The target was pyridoxamine 5'-phosphate oxidase, or possibly one domain of it. Its site comprised a stretch of β-sheet, a neighboring helix and the loops around them, and the binder was an 89-residue miniprotein. All structures and outcomes here were predicted by a model, and none was measured.

Target sequence: MRGSDCLPYCERMAFDPSDVPAFVAFVRAEAQGVVATVSPSGAPEAALVGIAALDDGTLVFDTLVGSRKAENLRHDHRIAVVIGTDGAVSAQIDGFGTIVRGTLREEYGGAYNEQFPGSRALDPDFAVVVVRPAWVRVYDASATPARVTESRW

Starting binder sequence: MKAYYKITFYPGVKLPFNKLPLEKDGEQVLIKRVNDKVALVEVADDADMLLLQSQNKDKIESAEKLEGEDAESMAELVKDFGKVPGVAQ

A model of the two together, with the target as the first chain:
């Protein structure tokens, strides 16, 4: 195997977790992540979703209204997110996810669709989830030893 | 009772990343930015929204009060602001 030619590694720059514009740029470049939600029985449940980032660091994703993610979030707003699953730099987020309705759904779903053209986020069968990051950790495995930084938001 | 508004900015106005300026006796305005043109705002009352508009006439094109389902959705969205998951009360 040739070195850089065969590696699936994405070259993303590490960033300061308190630097909101840098966080937003990172999320927009990755465009997806793993979200973890809590079931009514307290079990952790995780799924891969497309993730949009807004200029204030807010994250948005969509999910079917009947999905386990949506059911869990109606019960418990706590959510964790991991972004950067295939590179040396990853972000870990703890926060709160809220299913938004009415005018809020239209605005946030529209913002999601701007970043994911062709998305069905505003179809009646889809819920729009707005995530507020409360804590962000950046892990940089390209450093030796790996560098970890974090910030409360 | 808190009030909730959708603010639309004039085209070409730069939006703040994390706040609009409003300082009144230690009160803070909670702002959720949606995109370049739209923000959602929680204010202490309608008078504070009028003050915010007067202080930002060159930026704010319109403000629409959120009521009913819209207000309920906004209240739900903001109820955990300041909290961190897993931190004991």
């Amino acid at each position: 195997m040739r070195g850089s030619d065969c590696l699936p590694y994405c070259e993303r720059m590490a960033f300061d977790p308190s630097d909101v514009p840098a966080f937003v740029a990172f999320v927009r470049a990755e465009a997806q992540g793993v979200v973890a939600t809590v079931s009514p029985s307290g079990a952790p449940e995780a799924a891969l979703v497309g993730i949009a980032a807004l200029d204030d660091g807010t994250l948005v994703f969509d999910t079917l209204v009947g999905s386990r993610k949506a059911e869990n979030l109606r019960h418990d707003h706590r959510i964790a997110v991991v972004i950067g699953t295939d590179g040396a730099v990853s972000a870990q987020i703890d926060g709160f996810g809220t299913i938004v309705r009415g005018t809020l759904r239209e605005e946030y779903g529209g913002a999601y669709n701007e970043q994911f053209p062709g998305s069905r986020a505003l179809d009646p069968d889809f819920a729009v989830v707005v995530v507020r990051p409360a804590w962000v950790r950046v892990y940089d495995a390209s450093a030796t030893p790996a560098r970890v930084t974090e910030s409360r938001w | 009772m808190k009030a909730y508004y959708k603010i639309t900015f004039y085209p070409g106005v730069k939006l703040p990343f994390n706040k609009l300026p409003l300082e009144k006796d230690g009160e803070q305005v909670l702002i959720k930015r949606v995109n370049d043109k739209v923000a959602l705002v929680e204010v202490a009352d309608d008078a504070d929204m009028l003050l915010l508009q007067s202080q930002n006439k060159d930026k704010i094109e319109s403000a629409e009060k959120l009521e009913g389902e819209d207000a309920e959705s906004m209240a739900e969205l903001v109820k955990d602001f300041g909290k961190v998951p897993g931190v004991a009360q």

The binder's second helix lay across target Phe96, Thr98, Arg101 and Leu104, while its strands met target Glu107 and Tyr108. Each variant was made from the current lead, initially the starting binder, and compared with it.

The first variant changed lysine 32 to leucine and lysine 79 to proline. Predicted affinity held steady. Binder Lys32 had formed a salt bridge with target Asp56 and a hydrogen bond to Thr58. Leucine could make neither, suggesting that these links were dispensable. Position 79 had only grazed the target.

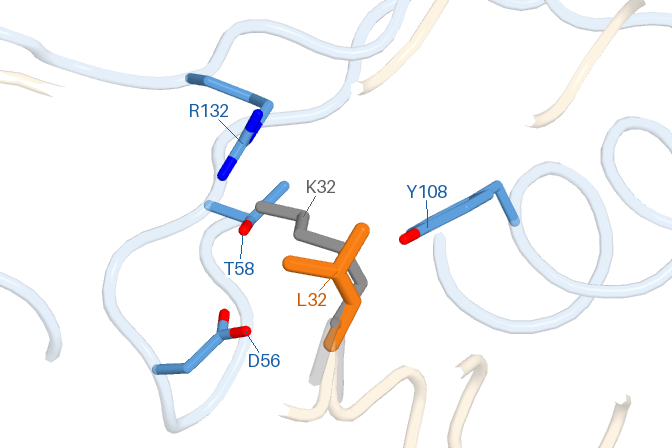
Lysine 32 to leucine near target Asp56 and Thr58, with the old side chain gray, the new one orange and target residues blue. Here and below, any dashes link polar atoms that lie close in one sampled model; a bond that most other predictions lack is treated as absent in the text.

Changing lysine 6 to arginine and asparagine 35 to serine was disfavored by the calculation. Arginine kept the salt bridge to target Glu107 and added a hydrogen bond to Thr103. However, binder Val38 and Met74 lost their packing on the target helix, which may have outweighed that gain.

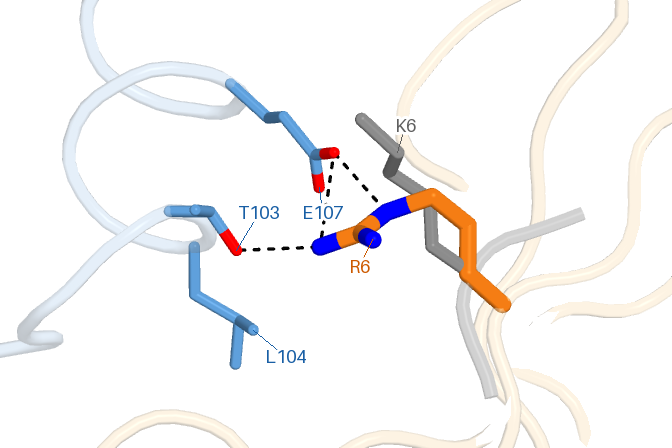
Lysine 6 to arginine near target Thr103 and Glu107.

With leucine 40 to glutamate, glutamate 69 to methionine and glutamate 72 to methionine, predicted affinity decreased sharply. Binder Leu40 had rested on target Leu104 and Tyr108, whereas glutamate brought a negative charge close to target Glu107. Methionine at 69 also gave up a salt bridge to target Arg101, so both changes plausibly hurt.

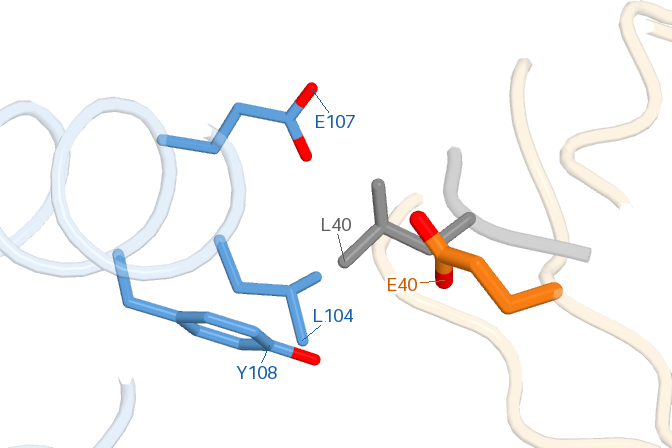
Leucine 40 to glutamate near target Leu104, Glu107 and Tyr108.

Leucine 40 to isoleucine, paired with aspartate 80 to serine, was far inferior by the score. Although equally hydrophobic, isoleucine branches nearer the backbone and only brushed target Leu104, hinting that shape mattered here. Serine stayed against target Phe96, but its backbone no longer bonded to Arg132.

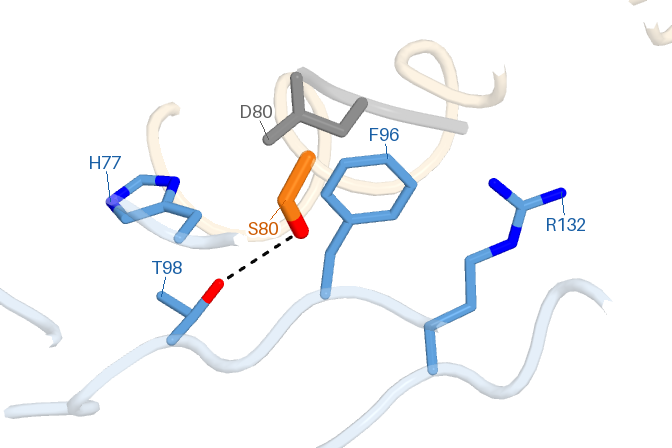
Aspartate 80 to serine near target Phe96 and Arg132.

The next variant combined leucine 77 to valine, lysine 79 to threonine and phenylalanine 81 to aspartate. The calculation strongly disfavored it. The shorter valine still met target Thr98 and Leu104 but fell short of Tyr108 and Val130. Aspartate lost the ring's packing on target Arg132 and formed no salt bridge in return.

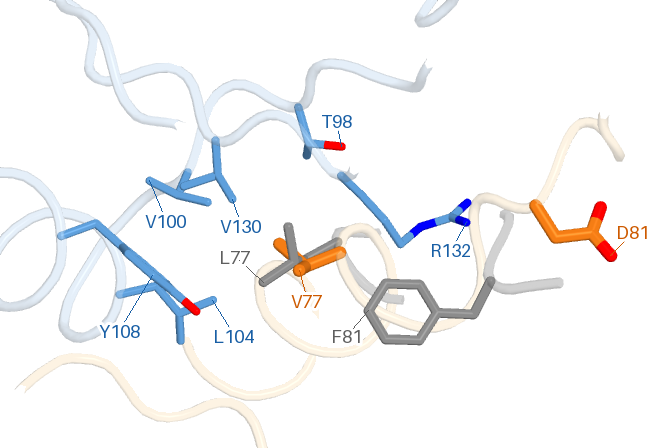
Leucine 77 to valine and phenylalanine 81 to aspartate near target Leu104, Tyr108, Val130 and Arg132.

Lysine 6 to glutamine with proline 85 to glutamate brought a large decrease in predicted affinity. Glutamine reduced the salt bridge with target Glu107 to a hydrogen bond. Binder Pro85 had nestled against target Arg78, Asp94, Gly95 and Phe96, where glutamate found no lasting contact. Either loss could have been responsible.

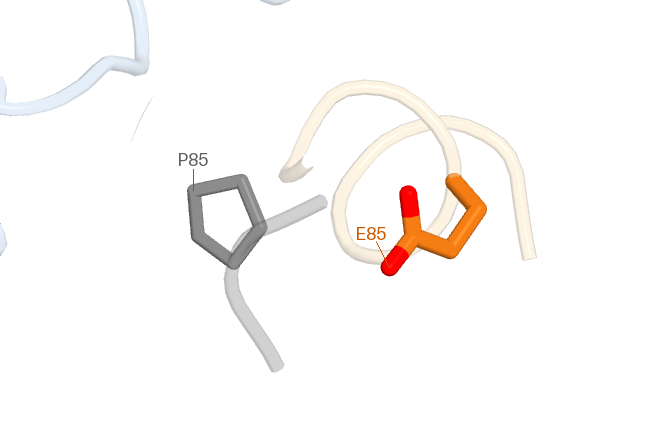
Proline 85 to glutamate, with the old binder overlaid on the new pose and no target residue near enough to draw.

Changing phenylalanine 17 to glycine and lysine 32 to alanine left the score essentially level. Binder Phe17 had no consistent partner on the target, and removing the links from Lys32 to target Asp56 and Thr58 was again tolerated.

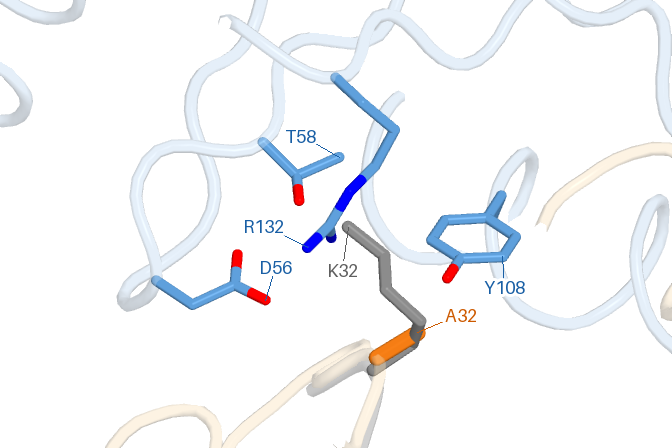
Lysine 32 to alanine near target Asp56 and Thr58.

Arginine 33 to asparagine together with leucine 77 to alanine was neither favored nor disfavored. Position 33 stayed peripheral, but alanine gave up most of leucine's packing on target Thr98, Leu104, Tyr108 and Val130. New contact between binder Phe17 and target Asp56 may have compensated. The result also cast doubt on valine at 77 as the cause of the earlier drop.

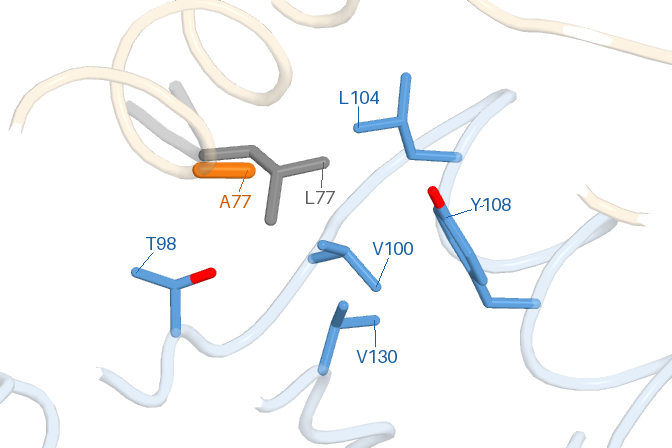
Leucine 77 to alanine near target Thr98, Leu104, Tyr108 and Val130.

When lysine 32 went to isoleucine and aspartate 80 to valine, predicted affinity increased. Binder Asp80 had packed only on target Phe96, while valine covered His77, Phe96, Gly97 and Thr98. A nonpolar side chain probably suited this patch because covering it buried no charge. Isoleucine at 32 just skimmed target Tyr108, making valine the likelier contributor. Binder Glu72 also gained a salt bridge to target Arg101 as Glu76 lost one. This variant became the current lead.

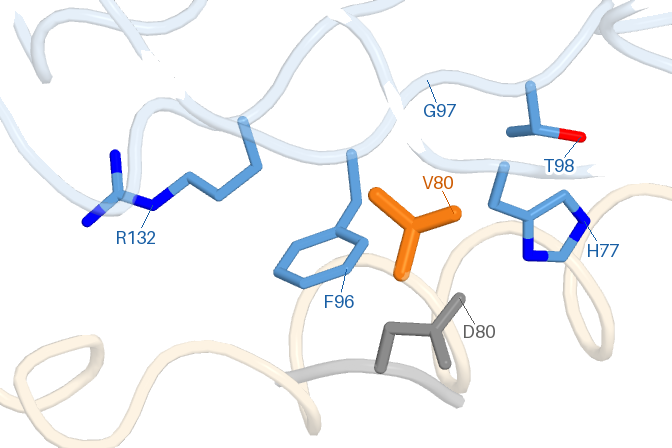
Aspartate 80 to valine near target His77, Phe96, Gly97 and Thr98.

Arginine 33 to glutamine and lysine 83 to phenylalanine made no clear difference to the calculation. The new ring reached target His77 as well as Phe96, but binder Val84 came away from target Phe96, Arg132 and Ala134. Gain and loss may have canceled.

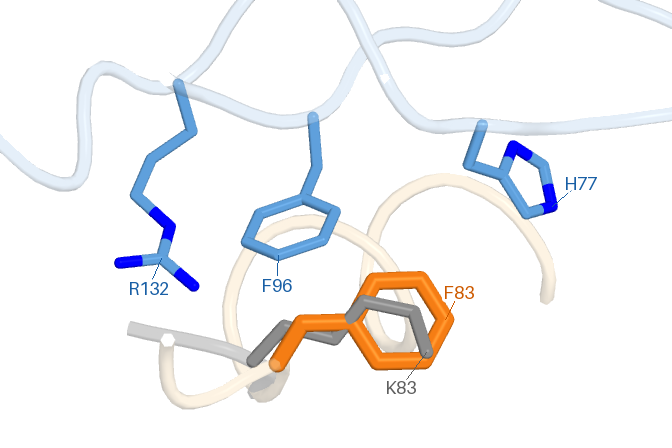
Lysine 83 to phenylalanine near target His77 and Phe96.

A variant with glutamate 69 to aspartate and leucine 77 to glutamate was much inferior by the score. Aspartate preserved the salt bridge to target Arg101. Glutamate at 77 bonded to target Thr98 and Arg132 but abandoned Leu104, Tyr108 and Val130. Since alanine had been tolerated, the trouble was probably a charge placed on a largely nonpolar surface.

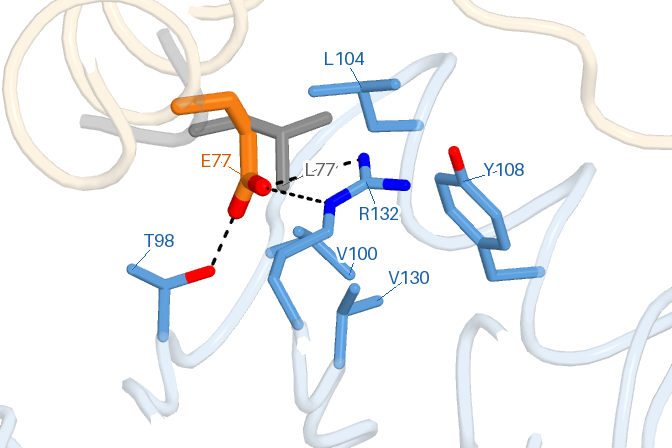
Leucine 77 to glutamate near target Thr98, Leu104, Tyr108 and Arg132.

For glutamate 72 to aspartate plus phenylalanine 81 to glycine, predicted affinity decreased steeply. The shorter acid lost its salt bridge to target Arg101. Glycine removed the ring that had lain on target Thr58 and Arg132, and its flexibility may also have loosened the binder's helix.

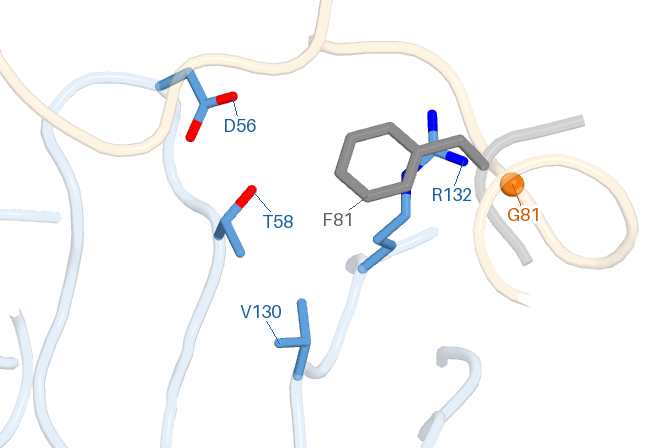
Phenylalanine 81 to glycine near target Thr58 and Arg132.

Isoleucine 7 to leucine, glutamate 27 to lysine and leucine 40 to phenylalanine were together favored by the calculation. Binder positions 7 and 27 made no regular contact with the target before or after. Phenylalanine kept leucine's packing on target Leu104 and Tyr108 and extended it to Thr103 and Glu107. The broader ring probably fitted this helix face better, though it was not tested alone. All three changes were carried into the current lead.

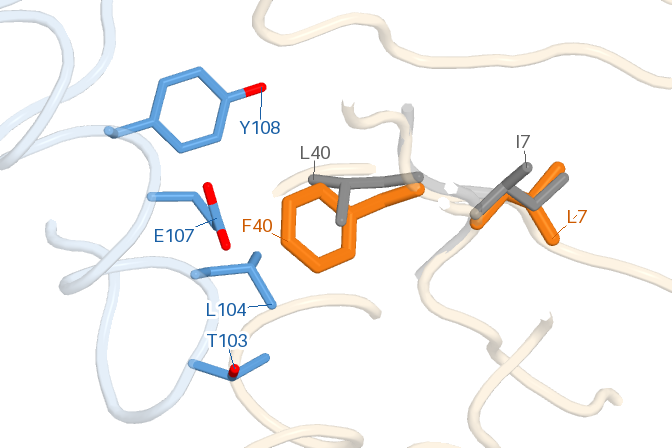
Leucine 40 to phenylalanine and isoleucine 7 to leucine, with target Thr103, Leu104, Glu107 and Tyr108.

Lysine 19 to leucine and methionine 74 to alanine left predicted affinity about where it was. Binder position 19 remained outside the interface. Alanine still touched target Leu104, as did binder Ser73 now, so methionine's length seemed unnecessary.

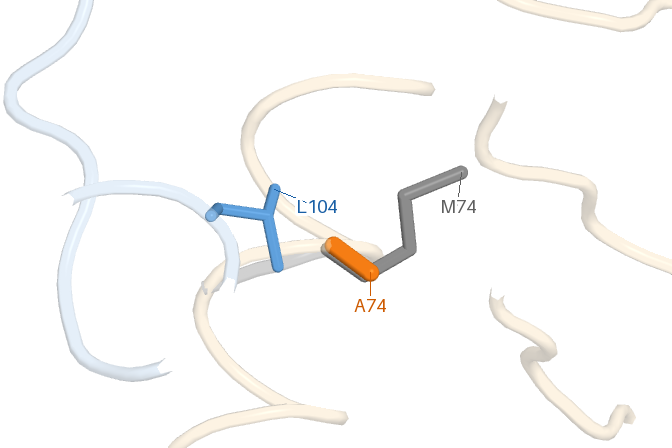
Methionine 74 to alanine near target Leu104.

The combination of valine 34 to alanine, leucine 66 to isoleucine and valine 80 to threonine was inferior by the score. Binder positions 34 and 66 kept their partners. Threonine, similar to valine in shape but polar, held target His77 and Phe96 while losing Gly97 and Thr98. New hydrogen bonds elsewhere apparently did not make up for it.

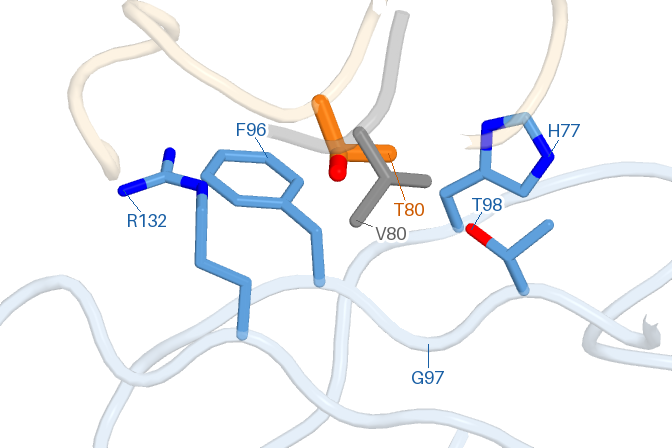
Valine 80 to threonine near target His77, Phe96, Gly97 and Thr98.

Phenylalanine 40 to asparagine, leucine 66 to isoleucine and lysine 83 to glutamate were heavily disfavored by the calculation. Asparagine traded the ring's broad packing for a hydrogen bond to target Glu107, probably a poor exchange. Glutamate at 83 also lost lysine's contact with target Phe96.

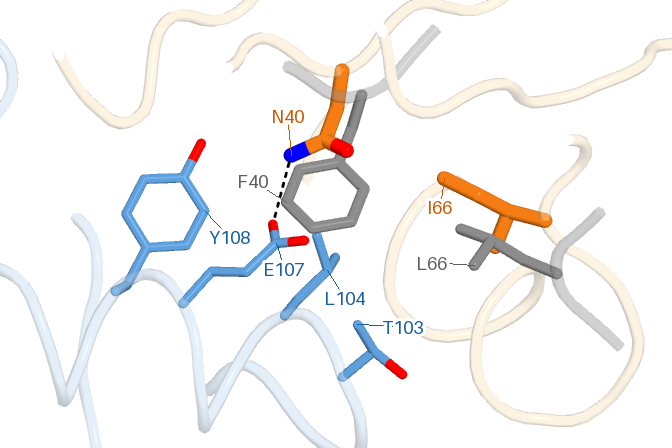
Phenylalanine 40 to asparagine and leucine 66 to isoleucine near target Thr103, Leu104, Glu107 and Tyr108.

After valine 38 to tyrosine, serine 73 to leucine and phenylalanine 81 to glutamine, predicted affinity decreased greatly. The model could not place this binder reliably, so no new contacts could explain the result. Binder Val38 had sat against target Glu107 and Ser73 had bonded to the backbone of target Arg101, so larger residues may have crowded those spots. The ring at 81 was also gone.

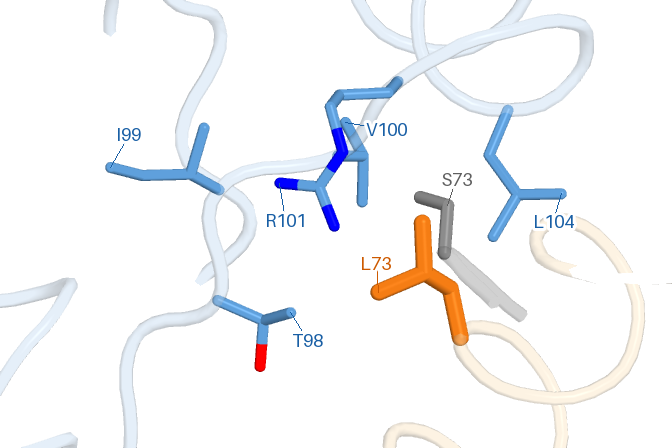
Serine 73 to leucine near target Val100, Arg101 and Leu104.

Lysine 6 to arginine, phenylalanine 40 to tyrosine and glutamate 69 to leucine proved markedly inferior by the score. Arginine kept the salt bridge to target Glu107 but not the packing. Tyrosine lost target Thr103 and Tyr108, perhaps because its hydroxyl fitted poorly, and leucine could not pair with the charge of target Arg101.

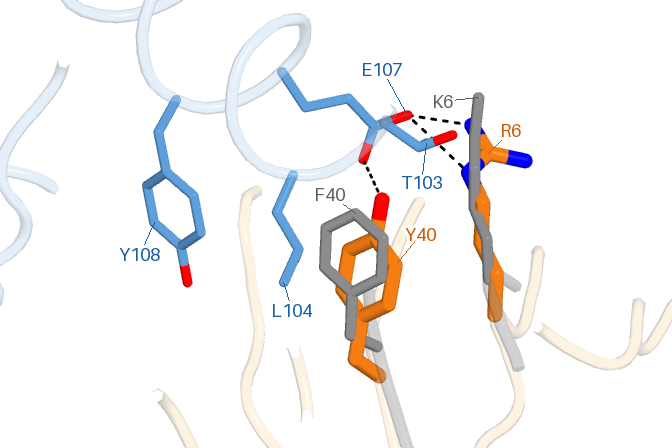
Phenylalanine 40 to tyrosine and lysine 6 to arginine near target Thr103, Leu104, Glu107 and Tyr108.

The best design overall carried isoleucine 7 to leucine, glutamate 27 to lysine, lysine 32 to isoleucine, leucine 40 to phenylalanine and aspartate 80 to valine. It was superior to the start by the score, and its interface was predicted with confidence.

Final binder sequence: MKAYYKLTFYPGVKLPFNKLPLEKDGKQVLIIRVNDKVAFVEVADDADMLLLQSQNKDKIESAEKLEGEDAESMAELVKVFGKVPGVAQ

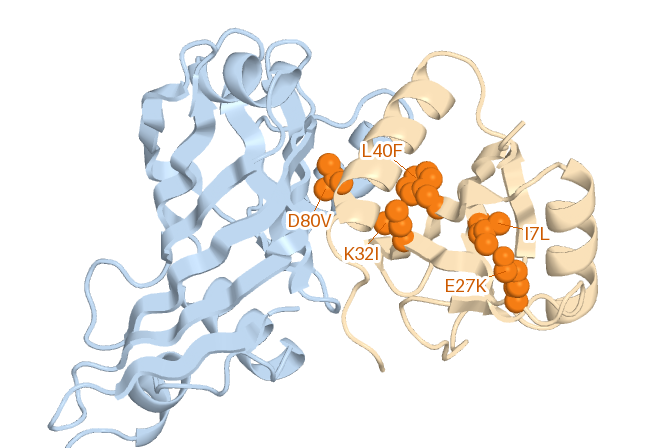
The final complex, with the target pale blue, the binder pale orange and side chains that differ from the start as orange spheres.

Since changes always came in groups, the preferences at single positions were inferred. The predictions favored nonpolar coverage of two patches: phenylalanine at binder position 40 on target Leu104 and Tyr108, and valine at 80 on target Phe96 through Thr98. They also favored keeping Phe81 against target Arg132 and an uncharged residue at 77, where leucine packed well but alanine sufficed. Around this core, the best design paired Lys6 with target Glu107, and Glu69 and Glu72 with target Arg101. Positions 32, 33 and 74 tolerated change.

The predictions disfavored variants with polar residues or isoleucine at 40, hydroxyl groups at 80, a charge at 77 or no ring at 81. Extra hydrogen bonds or salt bridges did not rescue variants that gave up packing on the two patches.